User: How does a small helical binder hold on to a site that mixes exposed hydrophobic side chains, charged groups and backbone seeking hydrogen bonds? The target is a META domain-containing protein from Thermomonas hydrothermalis, possibly just one domain of it.

Target: MRVWSCAVALLALLVAGPSQAQAALDAPAGQAPVGSLATTLQLIRHRWQLVEATDAHGQRIAALFVADAAPLELDFNASLVSVGRACRVMSAHQRVLADRLEVATFDIAPQPCPVPAQAARDVQIVRRLQGTLRLHFEPDPPLKLVLVNADGDRLVFAGE

Starting binder: MKEKFTEEDIEELLELMMKRLERQYRAIVAANPELSAGERRRLFEEMKQREMRAFNEQYGEKIKKQ

Folding the sequences together gives this model.
């Protein structure tokens, strides 16, 4: 018992169609990279709270941490990833490969963020998550998700 | 990491996907208050279809062959 069947007609809430989700759906059978079901399950099972962020030079990316706001979180689904605890509502389609996460351009809700430090944080996390990131887990409790983007930024999230 | 998945693992995954979907949906709807009730229902169904399509395309054949 089991699989929820859904049939849905798209209504244009978010104006631009997310191209990575479409590319994953359009990929040729037998040629498409096969994602890791184990990795996807791990991503979906946890809420991932940002605990460390360093750039390629090893310097802390202070803009990602706002003293009087909760730390940013990632919420994964099979295709959609959302940034929780952000000021604006931000989500992107993504695809999990064996050791990589591919993240499309974020769709960002139009309401402006009235808090400058949080607005800057929103911009900074989106820029660093878009594109291809190397992915691995660190098992020492709490479980950590480590993402390293093409610029060498290292983003570490604790799973809860 | 587990390499082979039981029916219970798949059911757990699908249940988690639906819980995530509802949370993601509610955030989007809250940020777009101009949407009518009909538009919100269509959005939810479309989001659900997209997630299920992504799941099936990435893992559907692998699950069937276990």
């Amino acid at each position: 018992m089991r699989v929820w069947s859904c049939a849905v007609a798209l209504l244009a809430l978010l104006v631009a169609g997310p191209s990575q989700a479409q590319a994953a759906l359009d990929a040729p059978a037998g040629q498409a990279p096969v994602g890791s079901l184990a990795t996807t399950l791990q991503l979906i099972r946890h809420r991932w709270q940002l605990v460390e962020a360093t750039d390629a030079h090893g310097q802390r990316i202070a803009a990602l941490f706002v003293a009087d706001a909760a730390p940013l979180e990632l919420d994964f689904n099979a295709s959609l990833v959302s940034v929780g605890r952000a000021c604006r509502v931000m989500s992107a389609h993504q695809r999990v490969l064996a050791d990589r996460l591919e993240v499309a351009t974020f769709d960002i809700a139009p309401q402006p963020c009235p808090v400058p430090a949080q607005a800057a944080r929103d911009v900074q996390i989106v820029r660093r998550l878009q594109g291809t990131l190397r992915l691995h887990f660190e098992p020492d409790p709490p479980l950590k998700l480590v993402l390293v983007n093409a610029d060498g930024d290292r983003l570490v999230f604790a799973g809860e | 990491m587990k390499e082979k998945f039981t029916e219970e693992d798949i059911e757990e995954l699908l249940e988690l996907m639906m819980k995530r979907l509802e949370r993601q949906y509610r955030a989007i709807v809250a940020a777009n208050p101009e949407l009518s009730a009909g538009e919100r229902r269509r959005l939810f169904e479309e989001m659900k279809q997209r997630e299920m399509r992504a799941f099936n395309e990435q893992y559907g054949e692998k699950i069937k062959k276990q």

Expert: It has to cover the greasy surface while giving partners to the polar groups it buries. This binder approaches the site with two helices. All structures and changes in binding described here are computed, not measured.

User: The first step is R20T, in helix 1. What does it do?

Expert: R20 hydrogen-bonds to the backbone of target I44 and rests against target N77. With threonine, predicted affinity increases greatly, and this becomes the current lead. T20 keeps only the N77 contact, and the binder repositions. A short, neutral side chain may let the helix settle better than a long cation near the target's own arginines.

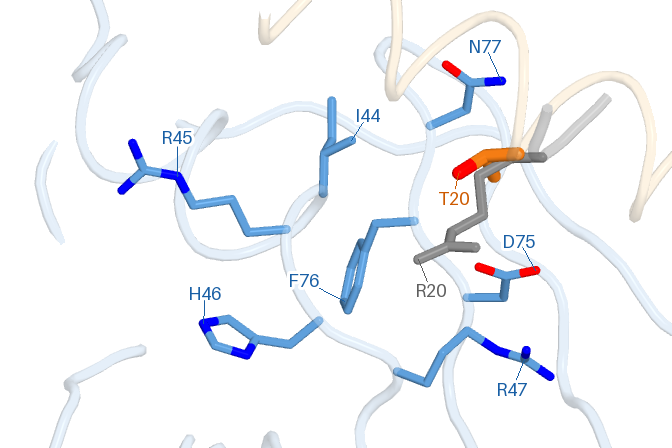
R20T near target I44, R45, R47 and N77, with the old side chain gray, the new one orange and target residues blue. Each close-up shows one of several predicted models, with close polar atoms joined by dashes; a bond that most other predictions lack is treated as absent in the text.

User: What about K48G, in helix 2?

Expert: K48 has no consistent contact with the target. The variant ranks far lower and is dropped, with no reliable binding pose. Lost contacts cannot explain that, but glycine's flexibility may weaken the helix.

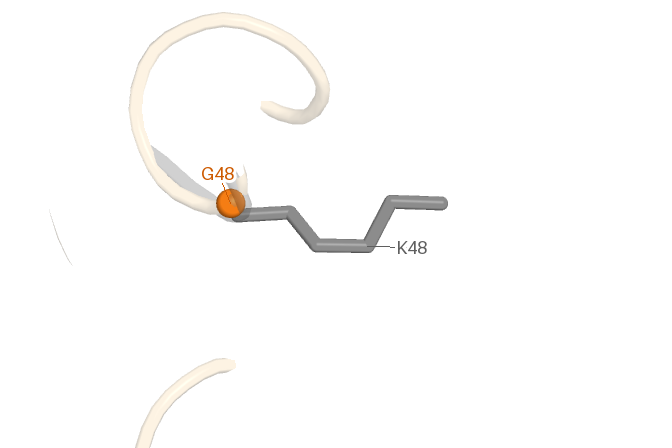
K48G laid onto the earlier pose, with no target residue near enough to draw.

User: And Y59Q, farther along that helix?

Expert: Y59 lies against target L37 and T40 and hydrogen-bonds to T40. The modelled interface deteriorates, so tyrosine stays. Q59 only grazes L37, and the pose moves, bringing binder F5 onto target L41. Glutamine probably cannot replace the ring's broad packing surface.

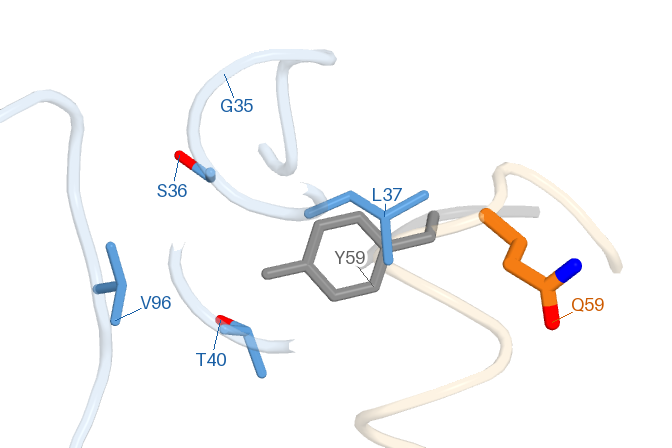
Y59Q near target S36, L37 and T40.

User: How does E12Y fare?

Expert: E12, in helix 1, forms a salt bridge with target R45. Predicted affinity decreases sharply, and the substitution is discarded. No dependable pose emerges; either the missing charge or the bulky ring could be responsible.

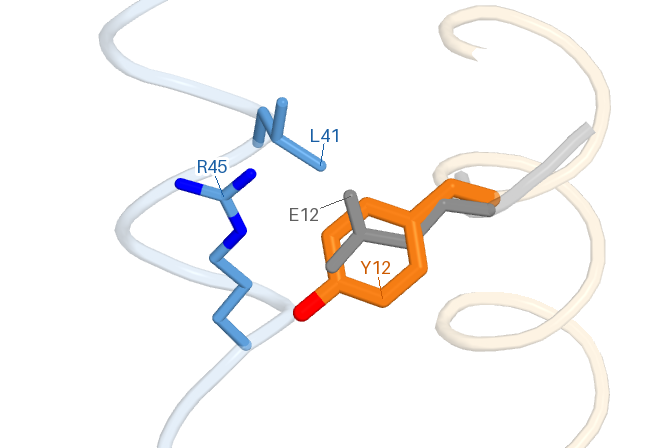
E12Y laid onto the earlier pose, beside target L41 and R45.

User: What happens with A27W?

Expert: A27, later in helix 1, sits against target V89. Tryptophan ranks much lower and is not kept. The complex cannot be modelled with confidence, perhaps because the indole needs more room than this spot offers.

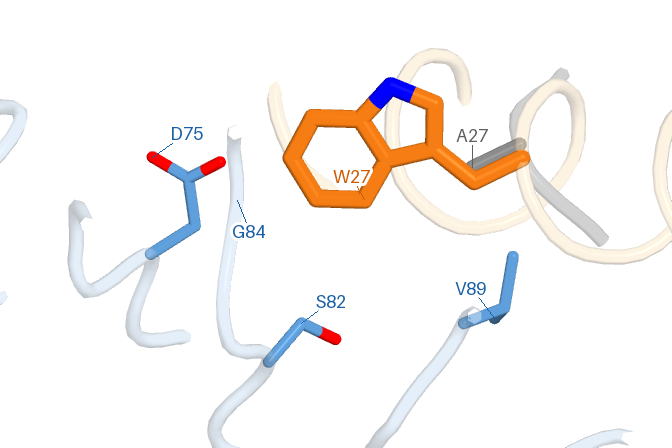
A27W among target D75, S82, G84 and V89.

User: And exchanging one cation for another, R23K?

Expert: R23, in helix 1, makes a salt bridge with target D75 while lying against the like-charged target R47. The modelled interface deteriorates severely, so arginine remains. Lysine yields no trustworthy pose. Charge alone seems insufficient: arginine's flat guanidinium can offer paired hydrogen bonds and stack against another arginine.

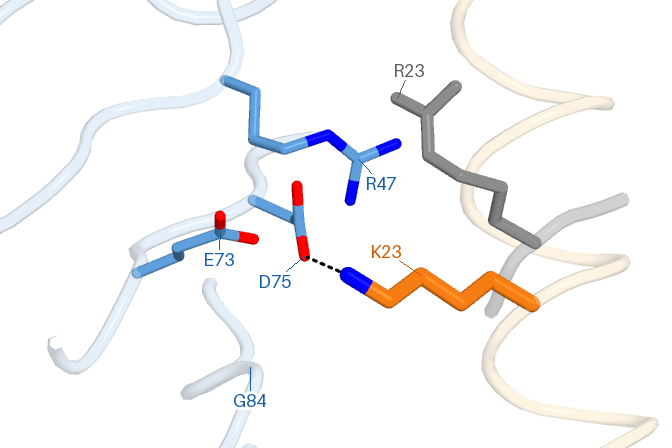
R23K near target R47, E73 and D75.

User: What does A31V do?

Expert: A31, toward the end of helix 1, touches target V89. The ranking is essentially unchanged, and the current lead stands. In a shifted pose, valine touches both V89 and target Q111, but the added contact appears to be worth little.

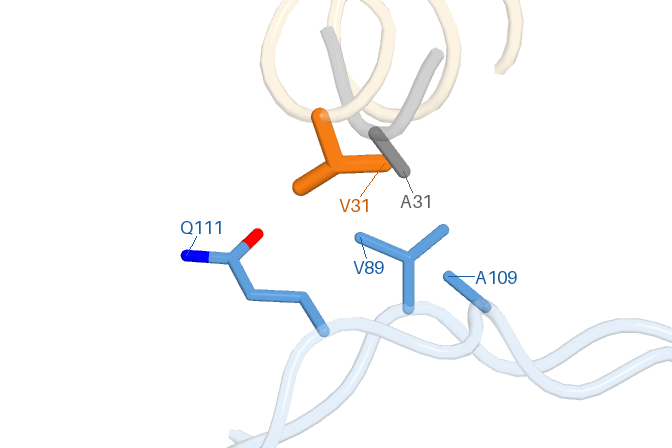
A31V beside target V89, A109 and Q111.

User: Back at position 12, what about E12Q?

Expert: This again replaces the glutamate paired with target R45. Predicted affinity decreases steeply, and E12 is retained. The binder's placement becomes uncertain. Since glutamine is nearly the same size, lost negative charge is the likeliest explanation for both substitutions here.

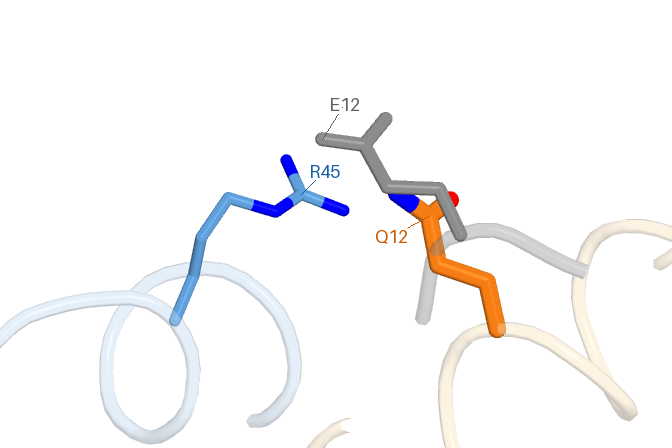
E12Q beside target R45.

User: What comes of G60A, in helix 2?

Expert: G60 makes no lasting contact with the target. The modelled interface improves, and G60A joins R20T in the current lead. Alanine makes no steady contact either, but the pose adjusts: binder F5 gains packing on target L41, binder M17 on target I44, and binder F55 on target L37. Alanine favors helices, so it may help by steadying the scaffold.

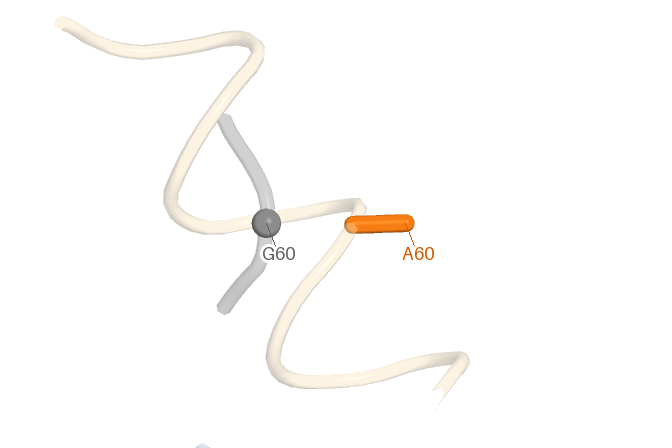
G60A, with no target residue near enough to draw.

User: How about E51L?

Expert: E51, in helix 2, contacts target N77 and S79 and hydrogen-bonds to the backbone of target A78, S79 and L80. Leucine ranks far below the current lead and is set aside. No convincing pose is found, plausibly because a hydrocarbon leaves those backbone groups without a partner.

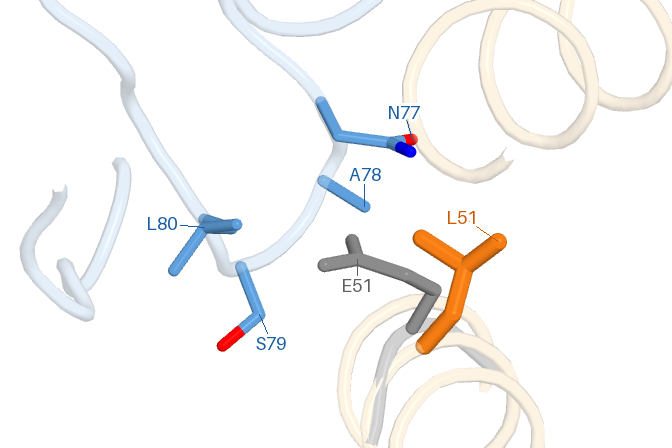
E51L laid onto the earlier pose, beside target N77, A78, S79 and L80.

User: And L16W?

Expert: L16, in helix 1, nestles against target I44 and R45. Predicted affinity decreases greatly, so leucine stays. The variant has no well-defined pose. Tryptophan is hydrophobic too, but probably too large to fit between the two helices.

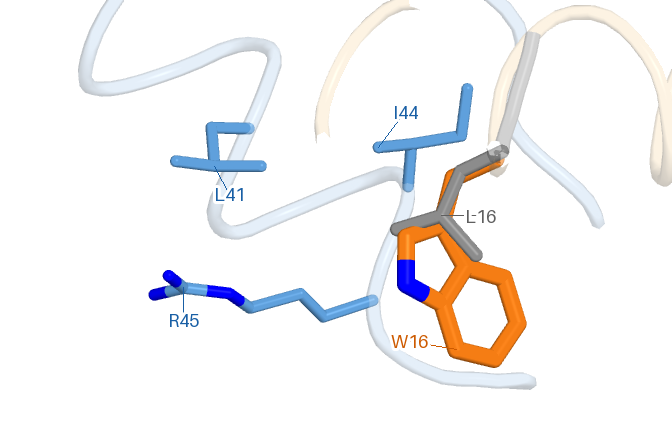
L16W laid onto the earlier pose, near target L41, I44 and R45.

User: What is the effect of R50K?

Expert: R50, in helix 2, lies against target L11 and H93 and hydrogen-bonds to H93. The modelled interface deteriorates drastically, and the current lead keeps arginine. The prediction settles on no reliable arrangement. Lysine may lack the reach and flat surface to serve both contacts.

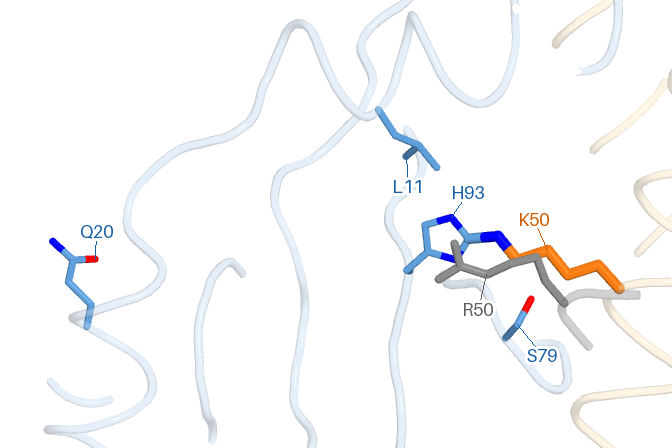
R50K among target L11, Q20, S79 and H93.

User: What about K65N, near the C-terminus?

Expert: K65 has no regular partner on the target. Predicted affinity holds about level, and the substitution is not adopted. The pose shifts and N65 brushes target A32 and V34, contacts probably too light to matter.

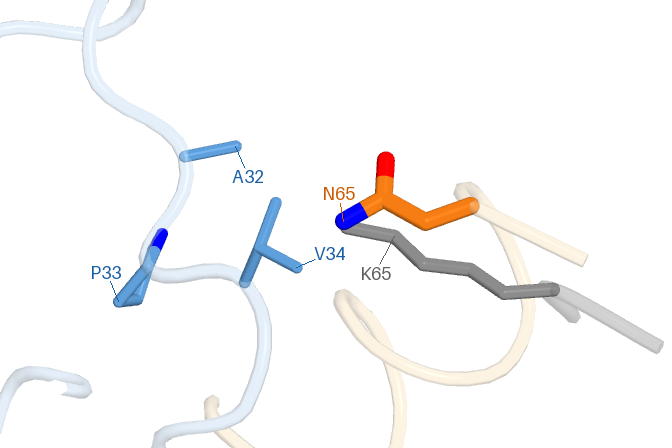
K65N near target A32, P33 and V34.

User: And A31G?

Expert: This removes the methyl group resting on target V89. The variant ranks about the same, so alanine stays. With the binder repositioned, G31 skims target V89, A109, P110 and Q111. Glycine, alanine and valine perform alike, suggesting that this side chain contributes little.

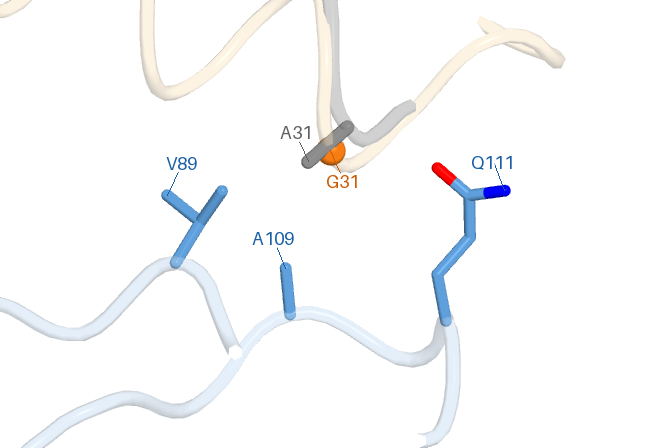
A31G near target V89, A109 and Q111, with the old binder laid onto the new pose.

User: How does D9Y turn out?

Expert: D9, early in helix 1, touches target L41 and forms a salt bridge with target R45. Predicted affinity decreases substantially, and aspartate is kept. Y9 still meets L41, but the salt bridge is gone and the pose changes. Binder E51 gains a hydrogen bond to target S79, while binder F5, L13 and L16 lose their packing on target A38, L37 and I44, respectively. The lost charge and the disturbed packing probably both contribute.

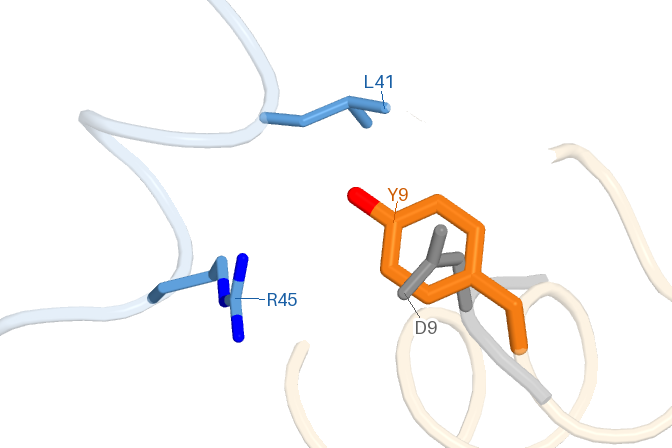
D9Y beside target L41 and R45, with the old binder laid onto the new pose.

User: What happens with M47W?

Expert: M47, in helix 2, only lightly touches target L80. Tryptophan ranks much lower and is not carried forward. Its pose is too uncertain to interpret, though a rigid ring may crowd a space that flexible methionine fits.

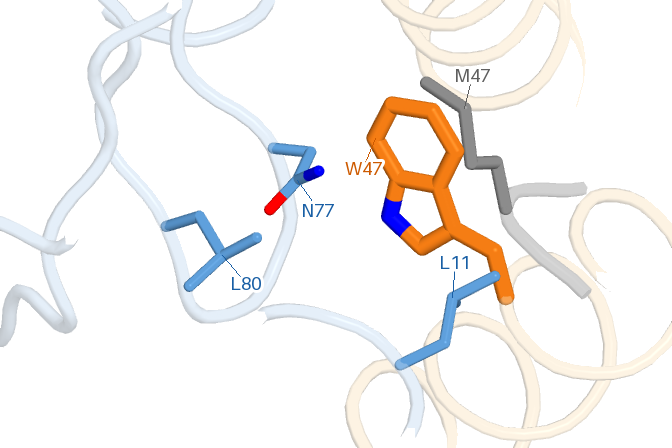
M47W near target L11, N77 and L80.

User: Which design comes out best overall?

Expert: The one carrying R20T+G60A. It ranks far higher than the start, and its interface is predicted with confidence.

Final binder: MKEKFTEEDIEELLELMMKTLERQYRAIVAANPELSAGERRRLFEEMKQREMRAFNEQYAEKIKKQ

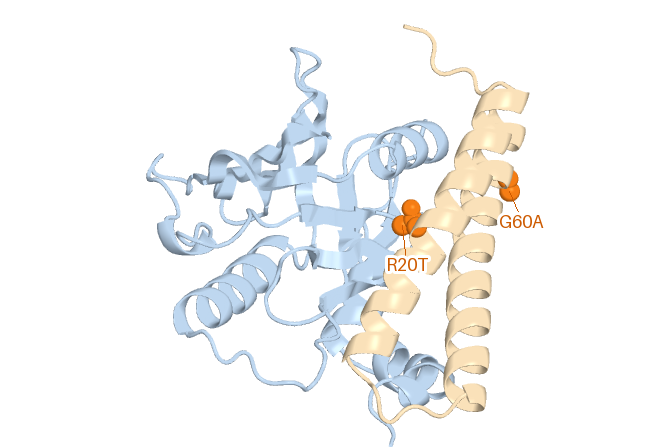
The final complex, with the target pale blue, the binder pale orange and the side chains that differ from the start as orange spheres.

User: So what does this target want from a binder?

Expert: The predictions favor hydrophobic cover for target L37, L41 and I44, supplied by binder F5, L13, L16, M17 and F55; of these, only L16 is probed by substitution. Beside that patch, they favor acidic side chains at binder positions 9 and 12 to pair with target R45.

Around the target's loop from N77 to S79 and its flanking strands, the modelled interface relies on polar groups. Binder E51 bonds to the backbone, as does the untested Q24. Binder positions 23 and 50 prefer arginine to lysine, facing target D75 and H93, respectively.

Elsewhere on the binder, the predictions favor threonine over arginine at 20, tyrosine over glutamine at 59, and helix-friendly residues over glycine at 48 and 60. Positions 31 and 65 tolerate the changes tried. The things to avoid are neutralizing the acids facing target R45, making binder position 51 hydrophobic, and putting tryptophan at 16, 27 or 47.